Q: How can an antibody grip a surface where acidic side chains sit among hydrophobic ones, on helices bordered by loops? The target is a conserved phage C-terminal domain-containing protein from Edwardsiella, possibly just one domain of it.

Target sequence: MAEQVSILIDHLNQNIATLADKLGKPKPLGFRKGTSAAKQVAARLREGFTVEDCLLVMDYLSEMWGADPEMREYLCPTTIFRASKFDERVVKATNWANAGRPSRCGNSWNRGSASPFGASTGPHWNSPEGWESTL

Starting antibody Fv: VH: QVQLVQSGAEVKKPGASVKVSCKASGYTFTDSVISWVRQAPGQGLEWMGWINPKDGSTNYAQKLQGRVTMTTDTSTSTAYMELRSLRSDDTAVYYCARGRLRYPSALDLWGRGTLVTVSS VL: DIQMTQSPSSVSASVGDRVTITCRASQGIDLFLAWYQQKPGKAPKLLIYAASSLQSGVPSRFSGSGSGTDFTLTISSLQPEDFATYYCQQYYQVFTTFGGGTKVEIK

Structure prediction before any mutation:
């Protein structure tokens, strides 16, 4: 359990560092493994979500929120792993992965075989309204 | 006991079809995807495809597209793999395996394998 | 498709040896890598998932490491029951692929 939480926090920190590098910004300090934020990750694992579920959600949200300066700051464990949202986020991340893990450019998914999120997801993901519904 | 029980060995001629069964027990069949993986004599593992028992959706390896059909029967918790237009290089042990997750993933439970021999 | 390259193809080792097997992906696969053990005439057995997570019931002498493209399976002290062929698998894509295998033989 503690080792899996550590691996997941390291993965999020790596995603944030990669994003900062892509944007030409200094590498952030990253999240600590012994904080209340890491407890959110542990809670999802205790509920039966898997390491893969967590990896998929972090990668999906890193792509989706990382492209938006305002949403980027929500790339933190307490928001990503929020209990009320996490099951839905696993579904969306799975759909994103099945579509070929499309990259985000501005507020749009890249052209190609990009899979739309499920029929019940509301407004388009490439609009500000769609971003607000995922929080 | 959590297990996948496969049908017995088969001998086929080139051009025939084979349908291998894989009965799941000890877990909720619709909670995991089923993969089919084959292994020719002395060779490595070759992934054939996935099937999701919950909705019947499938993904097949490109080289087998058009020759393979994967199905499930949720009332009997059984997965099936049918390979058509058999050739001698289809001689292999055919495994069914359960994914850890409700989507394609690592395979945490394997059947014993079914030897399919294709010879004239 | 993502190609998985294992090395070495075989290794001769003695009981008690530390054995290291590598797997390289043709593109980044994050942590979506599994390791399997297969003994002659038997089905593969899952050892490691998510690059470093130990499957239930697998001895702690097995460990996995790596991310991105380069991955390692380590057996810290080889036991007689560990002589087998080991495979890696990427499941980053829906179209999963296996490495070619590494045979661990008794010296």
């Amino acid at each position: 359990m503690a080792e899996q939480v550590s691996i997941l926090i390291d993965h999020l920190n790596q995603n944030i560092a990669t994003l900062a590098d892509k944007l030409g910004k200094p590498k952030p300090l990253g999240f600590r493994k012994g904080t209340s934020a890491a407890k959110q990750v542990a809670a999802r694992l205790r509920e039966g979500f898997t390491v893969e579920d967590c990896l998929l959600v972090m990668d999906y949200l890193s792509e989706m929120w990382g492209a938006d300066p305002e949403m980027r700051e929500y790339l933190c464990p307490t928001t990503i792993f929020r209990a009320s949202k996490f099951d839905e986020r696993v579904v969306k991340a799975t759909n994103w992965a099945n579509a070929g893990r499309p990259s985000r450019c501005g507020n749009s998914w890249n052209r190609g075989s990009a899979s739309p999120f499920g029929a019940s997801t509301g407004p388009h993901w490439n609009s500000p309204e769609g971003w607000e519904s995922t929080l | 006991q959590v297990q996948l029980v496969q049908s017995g060995a088969e001998v086929k001629k080139p051009g025939a079809s084979v349908k291998v069964s894989c009965k799941a027990s000890g877990y909720t069949f619709t909670d995991s995807v089923i993969s089919w993986v084959r292994q020719a004599p002395g060779q490595g593992l070759e992934w054939m495809g996935w099937i999701n028992p919950k909705d019947g959706s499938t993904n097949y390896a490109q080289k087998l597209q058009g020759r393979v059909t994967m199905t499930t029967d949720t009332s009997t918790s059984t997965a099936y793999m049918e390979l058509r237009s058999l050739r001698s290089d289809d001689t292999a042990v055919y495994y069914c395996a359960r994914g850890r997750l409700r989507y394609p993933s690592a395979l945490d439970l394997w059947g014993r394998g079914t030897l399919v021999t294709v010879s004239s | 498709d993502i190609q998985m390259t294992q090395s070495p193809s075989s290794v001769s080792a003695s009981v008690g040896d530390r054995v290291t097997i590598t797997c390289r992906a043709s593109q980044g696969i994050d942590l979506f890598l599994a390791w399997y053990q297969q003994k002659p005439g038997k089905a593969p057995k899952l050892l490691i998932y998510a690059a470093s997570s130990l499957q239930s019931g697998v001895p702690s002498r097995f460990s996995g490491s790596g991310s991105g493209t380069d991955f390692t399976l380590t057996i810290s002290s080889l036991q007689p029951e560990d002589f087998a062929t080991y495979y890696c698998q990427q499941y980053y894509q829906v179209f999963t692929t296996f490495g070619g295998g590494t045979k661990v033989e008794i010296k």

A: It has to cover the nonpolar patches while giving any buried charge a polar partner. All structures and binding outcomes here are computed, with no experiment behind them. H: and L: mark the binder's heavy and light chains, each numbered sequentially, and residues without a prefix belong to the target.

Q: Will H:Y103D, in CDR-H3, let the binder engage the target more strongly?

A: No, far less strongly, by prediction. H:Tyr103 hydrogen-bonds to the side chain and backbone of Asp53 and rests against Leu56 and Thr94. With aspartate, no reliable binding arrangement emerges. Removing the ring and bringing negative charge near Asp53 probably both hurt.

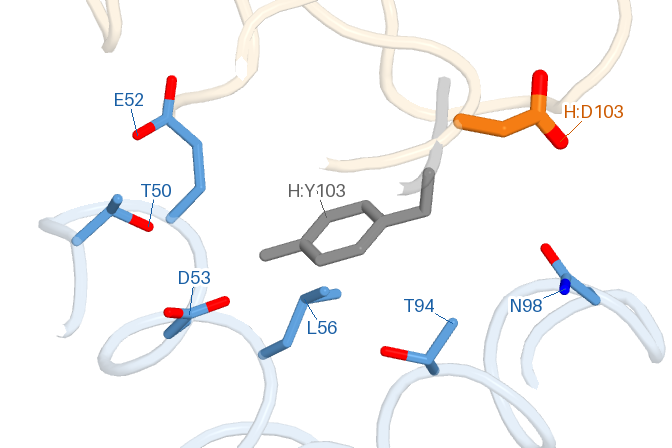
H:Y103D is overlaid on the earlier pose near Asp53, Leu56 and Thr94, with the old side chain gray, the new one orange and target residues blue. Only one of the repeated predictions is pictured each time, with dashes for its possible hydrogen bonds; the discussion ignores those that don't recur across predictions.

Q: How does L:D30T, in CDR-L1, alter the way the binder recognises the target?

A: Predicted recognition improves. L:Asp30 sits close to the like-charged Asp59, whereas the neutral threonine leans against His11. Relief of that repulsion plausibly outweighs a lost contact between L:Ala50 and Val51. This becomes the best design so far, on which the next variant builds.

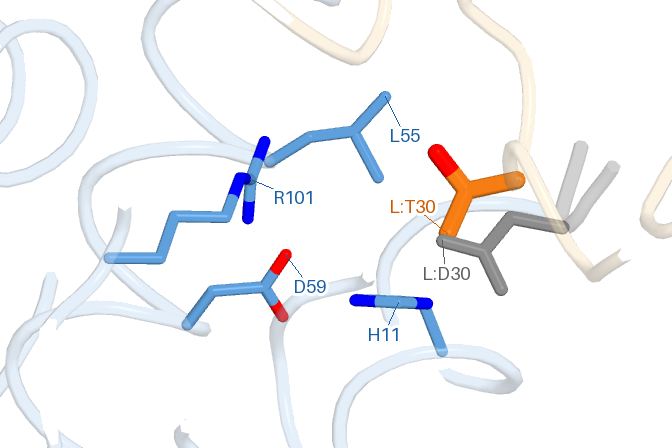
L:D30T is shown with His11 and Asp59.

Q: Would you expect H:I34L, in CDR-H1, to destabilise the complex?

A: No, stability likely stays the same. Neither isomer keeps up any contact with the target. Elsewhere, L:Phe95 trades Trp125 for Pro123, to no apparent effect. H:Ile34 stays.

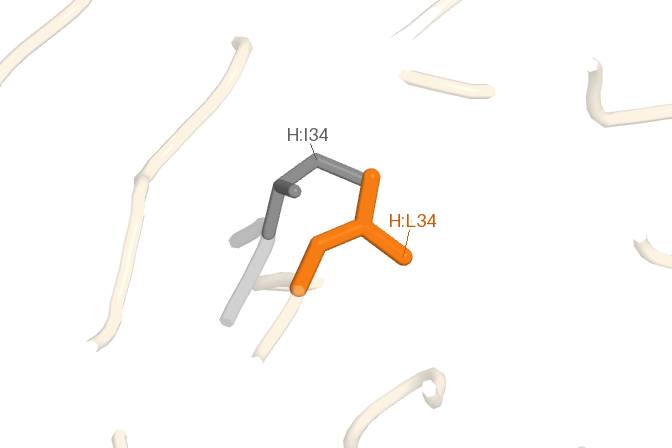
H:I34L is shown with no target residue close enough to draw.

Q: Will L:Q93S, in CDR-L3, make the binder engage more strongly?

A: No, the predicted strength is about the same. L:Gln93 only grazes Ser120, and the shorter serine has no lasting partner, so little seems to be at stake. The glutamine is kept.

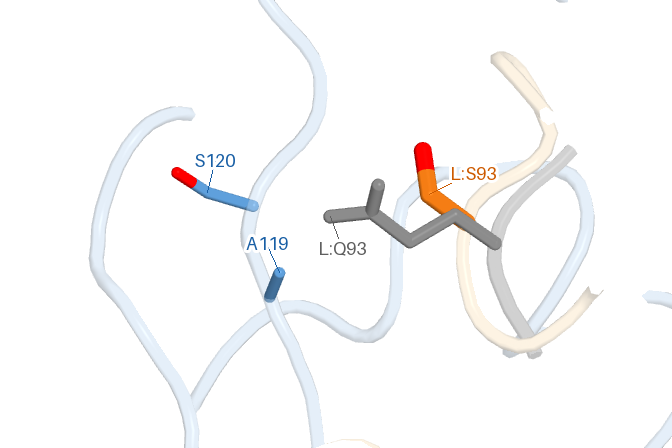
L:Q93S is shown beside Ala119 and Ser120.

Q: What does L:Q93S + L:F95Y, both in CDR-L3, do to recognition?

A: Modelled recognition is essentially unchanged. Serine again gives up the faint touch on Ser120, and L:Tyr95 lacks the contact that L:Phe95 makes with Trp125. The binder shifts, also losing H:Asn59's contact with Trp125 and the H:Thr58 backbone hydrogen bond to Asn126. These contacts with the target's tail appear dispensable. Neither mutation is adopted.

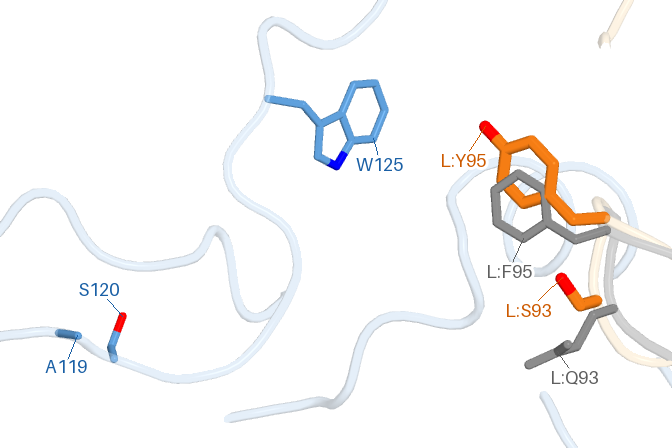
L:Q93S + L:F95Y is shown with Ala119, Ser120 and Trp125.

Q: Would you expect H:Y103F + L:Y92E to destabilise the complex?

A: Yes, it is likely destabilised severely, and no dependable pose is found. Phenylalanine lacks the hydroxyl that H:Tyr103 offers Asp53. In CDR-L3, L:Tyr92 lies against Arg101 and Gly118 and hydrogen-bonds to the Phe117 backbone, and glutamate replaces that broad ring with a flexible acid. Either change could be responsible, and both are dropped.

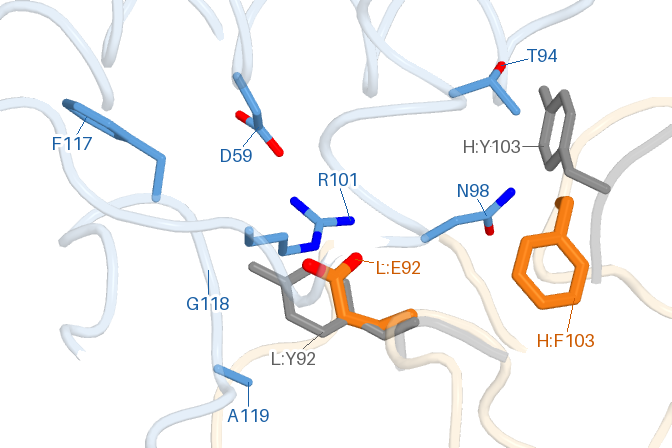
H:Y103F + L:Y92E is overlaid on the earlier pose near Thr94, Arg101, Phe117 and Gly118.

Q: Will L:Y92Q alone let the binder engage more strongly?

A: No, engagement is predicted to be far weaker, again without a credible pose. Glutamine is neutral and can hydrogen-bond, but it apparently cannot replace a ring spanning Arg101 and the loop at Phe117 and Gly118. Losing L:Tyr92 might therefore explain the previous result too, leaving the effect of H:Y103F unresolved. The tyrosine stays.

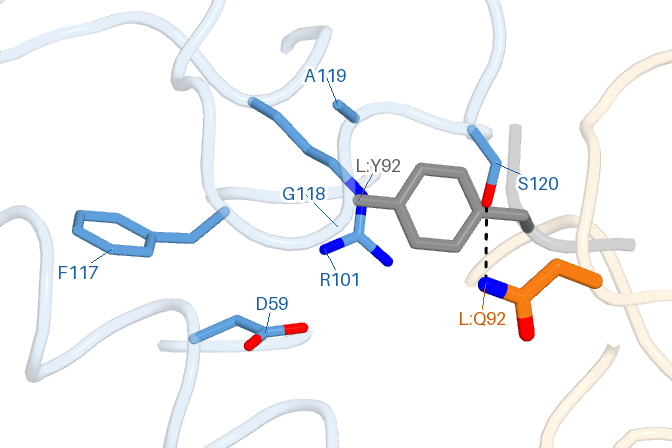
L:Y92Q is shown with Arg101, Phe117 and Gly118.

Q: How does L:L31I, in CDR-L1, alter recognition?

A: It worsens in the prediction. L:Leu31 touches both Ile7 and Leu55, while isoleucine reaches only Leu55. The H:Thr58 backbone bond to Asn126 also disappears. Branching nearer the backbone probably fits this hydrophobic patch less well, so leucine is retained.

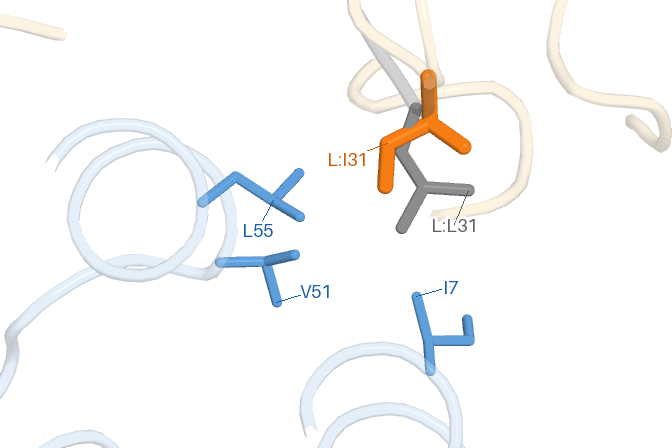
L:L31I is shown with Ile7, Val51 and Leu55.

Q: Would L:T30G + L:F95Y destabilise the complex?

A: No, the complex is likely stabilised. Position L:30 exchanges threonine's contact with His11 for a backbone-to-backbone hydrogen bond between glycine and Gly118. As before, L:Tyr95 leaves Trp125, the pose shifts, and H:Thr58 and H:Asn59 release the tail. Glycine may let the two backbones approach, but the gain cannot be assigned to either mutation alone. Both enter the best design so far.

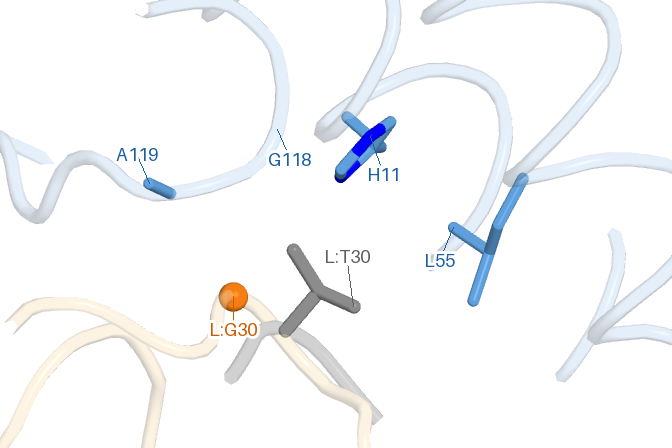
L:T30G is shown with His11, Gly118 and Ala119.

Q: On this background, will H:I34L let the binder engage more strongly?

A: No, about as strongly, according to the prediction. Isoleucine and leucine again make no sustained contact with the target, which probably explains the indifference. The mutation is left out.

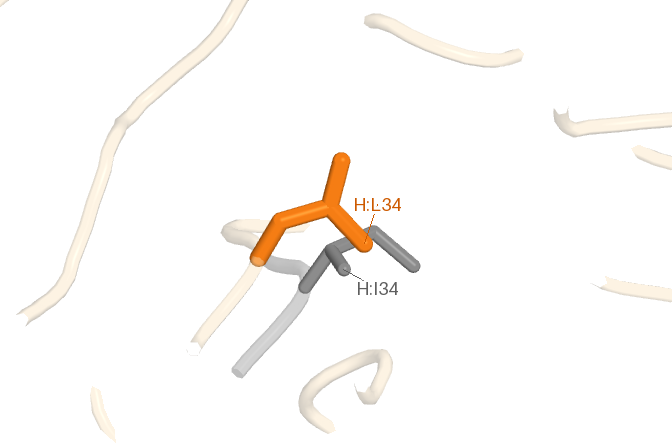
H:I34L is shown on this background, with no target residue within drawing range.

Q: How does H:L101G, in CDR-H3, change recognition?

A: Predicted recognition improves greatly. H:Leu101 rests against Thr50 and Glu52, and glycine has no steady contact of its own, but its neighbours gain. H:Arg100 settles against Glu52, the H:Arg102 backbone hydrogen-bonds to Asn98, and H:Tyr103 adds a hydrogen bond to Thr50, although L:Phe32 loses touch with Glu52. Less bulk or more backbone freedom probably lets the loop seat better. This is now the best design so far.

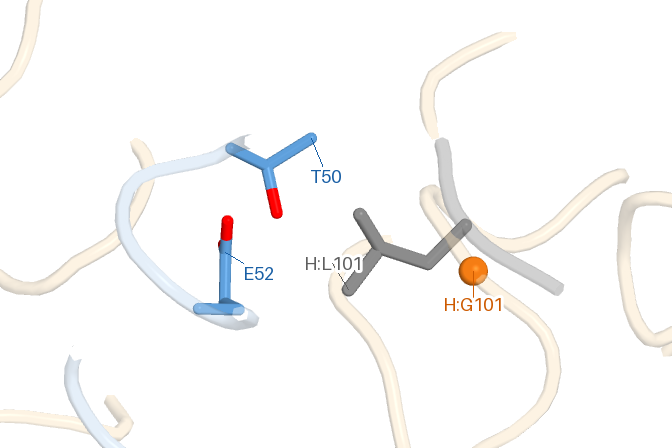
H:L101G is shown beside Thr50 and Glu52.

Q: Would you expect L:F32H, in CDR-L1, to destabilise the complex?

A: Yes, it is likely destabilised. L:Phe32 nestles among Leu55, Leu56 and Arg101. Histidine keeps Leu55 and hydrogen-bonds to Asp59 and Arg101, and L:Leu31 picks up His11. However, the Leu56 contact goes, as do the hydrogen bonds from L:Gly30 to Gly118, L:Ser53 to Gln4 and L:Tyr91 to Glu52. The new polar contacts seem not to repay these losses, so phenylalanine stays.

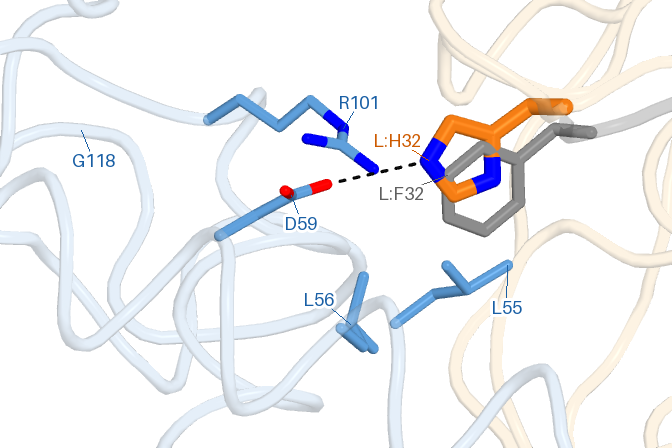
L:F32H is shown with Leu55, Leu56, Asp59 and Arg101.

Q: Will L:I29V, in the same loop, strengthen engagement?

A: No, computed engagement is about equal. L:Ile29 just brushes Gly118 and Ala119. Valine forms a backbone-to-backbone hydrogen bond with Ala119, while the one between L:Gly30 and Gly118 disappears. It looks like an even trade, and isoleucine is kept.

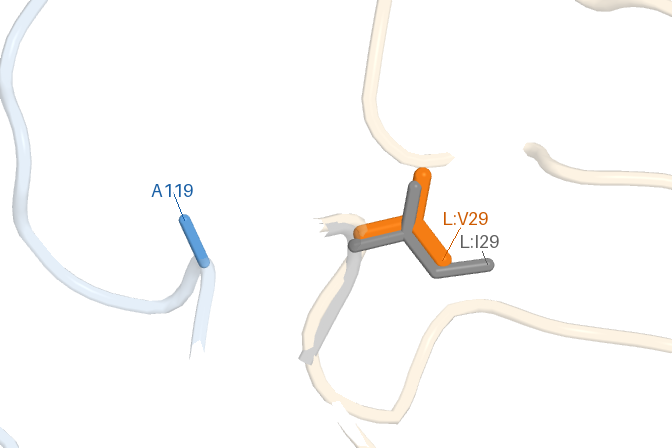
L:I29V is shown beside Ala119.

Q: How does the framework mutation L:Y49D alter recognition?

A: Recognition is predicted to worsen sharply. L:Tyr49 hydrogen-bonds to Gln4, and with aspartate the binder finds no convincing placement. The short acid probably cannot reach Gln4 and may be repelled by nearby Glu52. It is not carried forward.

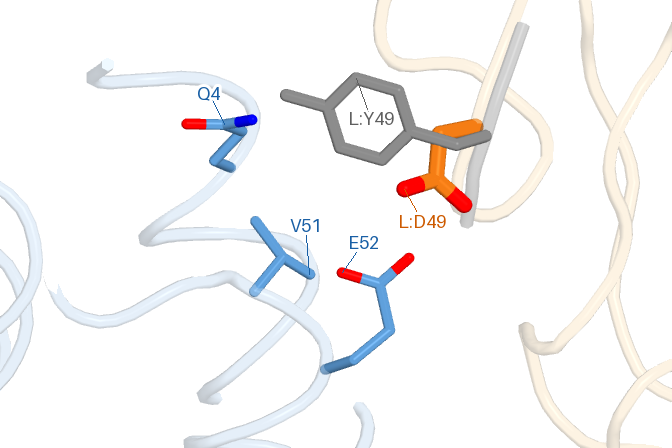
L:Y49D is overlaid on the earlier pose near Gln4, Val51 and Glu52.

Q: Would L:Y49V destabilise the complex?

A: Yes, that is likely, though less drastically than with aspartate. Valine touches Glu52 but cannot make tyrosine's hydrogen bond to Gln4, and the bonds from L:Gly30 to Gly118 and L:Tyr91 to Glu52 are lost. Together, these variants suggest that tyrosine's size and reach matter, with negative charge an added cost. L:Tyr49 stays.

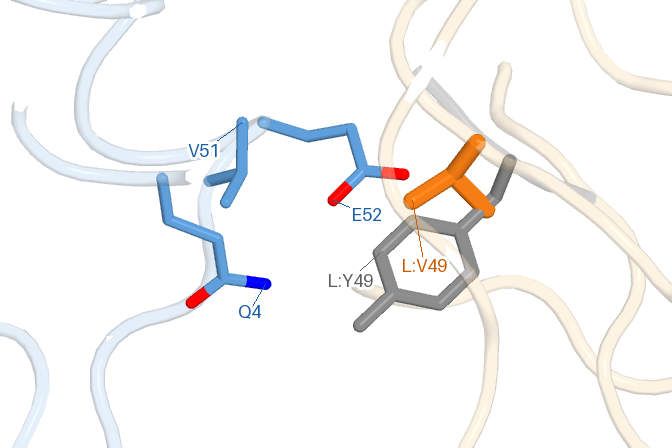
L:Y49V is shown with Gln4, Val51 and Glu52.

Q: Will L:S53H, in CDR-L2, let the binder engage more strongly?

A: No, it is expected to engage about as strongly. Serine's hydrogen bond to Gln4 gives way to a ring lying against Gln4, Ile7 and Val51, and L:Tyr49 loses its bond to Gln4 too. The extra packing may offset both losses. Serine is retained.

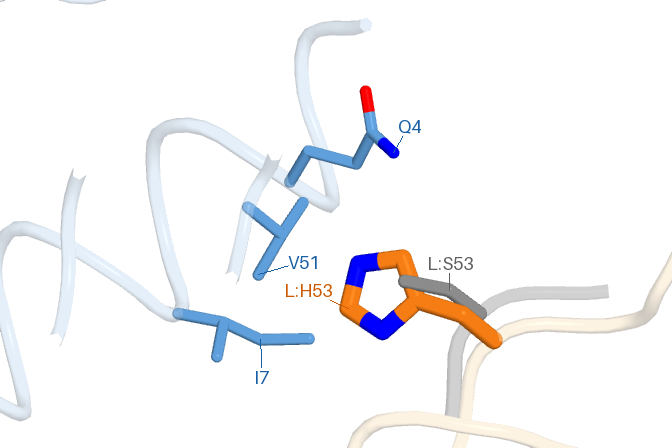
L:S53H is shown with Gln4, Ile7 and Val51.

Q: What does L:G30T, which restores threonine, do to recognition?

A: Predicted recognition is about unchanged. Glycine's backbone bond to Gly118 is replaced by threonine's contact with His11. Meanwhile L:Tyr92 gains a hydrogen bond to the Gly118 backbone, and L:Phe32 loses Arg101. Glycine stays, but it has no clear advantage here, another reason not to credit it alone for the gain from L:T30G + L:F95Y.

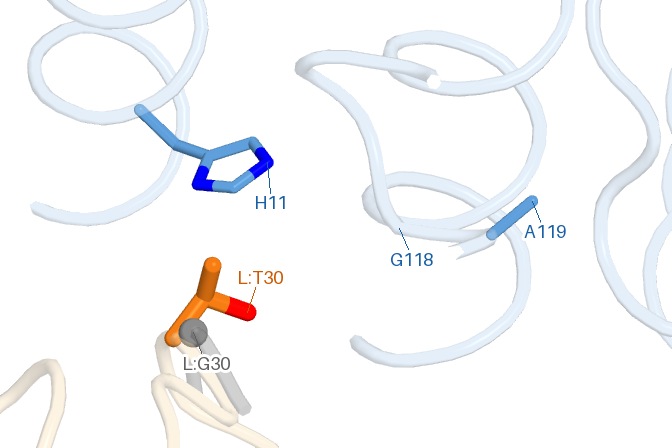
L:G30T is shown with His11, Gly118 and Ala119.

Q: Which design is best overall?

A: The one carrying H:L101G + L:D30G + L:F95Y relative to the start. It is predicted to bind far better than the starting antibody, with a confidently modelled interface.

Final sequence: VH: QVQLVQSGAEVKKPGASVKVSCKASGYTFTDSVISWVRQAPGQGLEWMGWINPKDGSTNYAQKLQGRVTMTTDTSTSTAYMELRSLRSDDTAVYYCARGRGRYPSALDLWGRGTLVTVSS VL: DIQMTQSPSSVSASVGDRVTITCRASQGIGLFLAWYQQKPGKAPKLLIYAASSLQSGVPSRFSGSGSGTDFTLTISSLQPEDFATYYCQQYYQVYTTFGGGTKVEIK

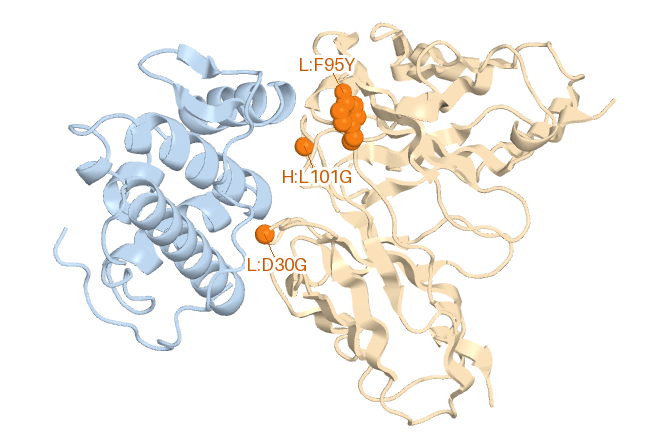
The final complex is shown with the target pale blue, the binder pale orange and side chains that differ from the start as orange spheres.

Q: What does this target want from a binder?

A: The predictions favor tyrosines that combine reach, packing and hydrogen bonding: H:Tyr103 at Thr50, Asp53 and Leu56, L:Tyr92 between Arg101 and the Phe117 loop, and L:Tyr49 at Gln4. The patch formed by Ile7, Leu55 and Leu56 prefers the hydrophobic L:Leu31 and L:Phe32 to the alternatives tried. Glu52 takes a salt bridge from H:Arg100 and a hydrogen bond from L:Tyr91, though neither position is varied here.

They also favor glycine at H:101, which seems to let its neighbours close in, and a small neutral residue, glycine or threonine, at L:30. Positions H:34, L:29, L:53 and L:93 tolerate the changes tried. What the predictions argue against is placing acids near Glu52, Asp53 or Asp59, shrinking the key tyrosines, or trading hydrophobic fit for polar contacts at L:32.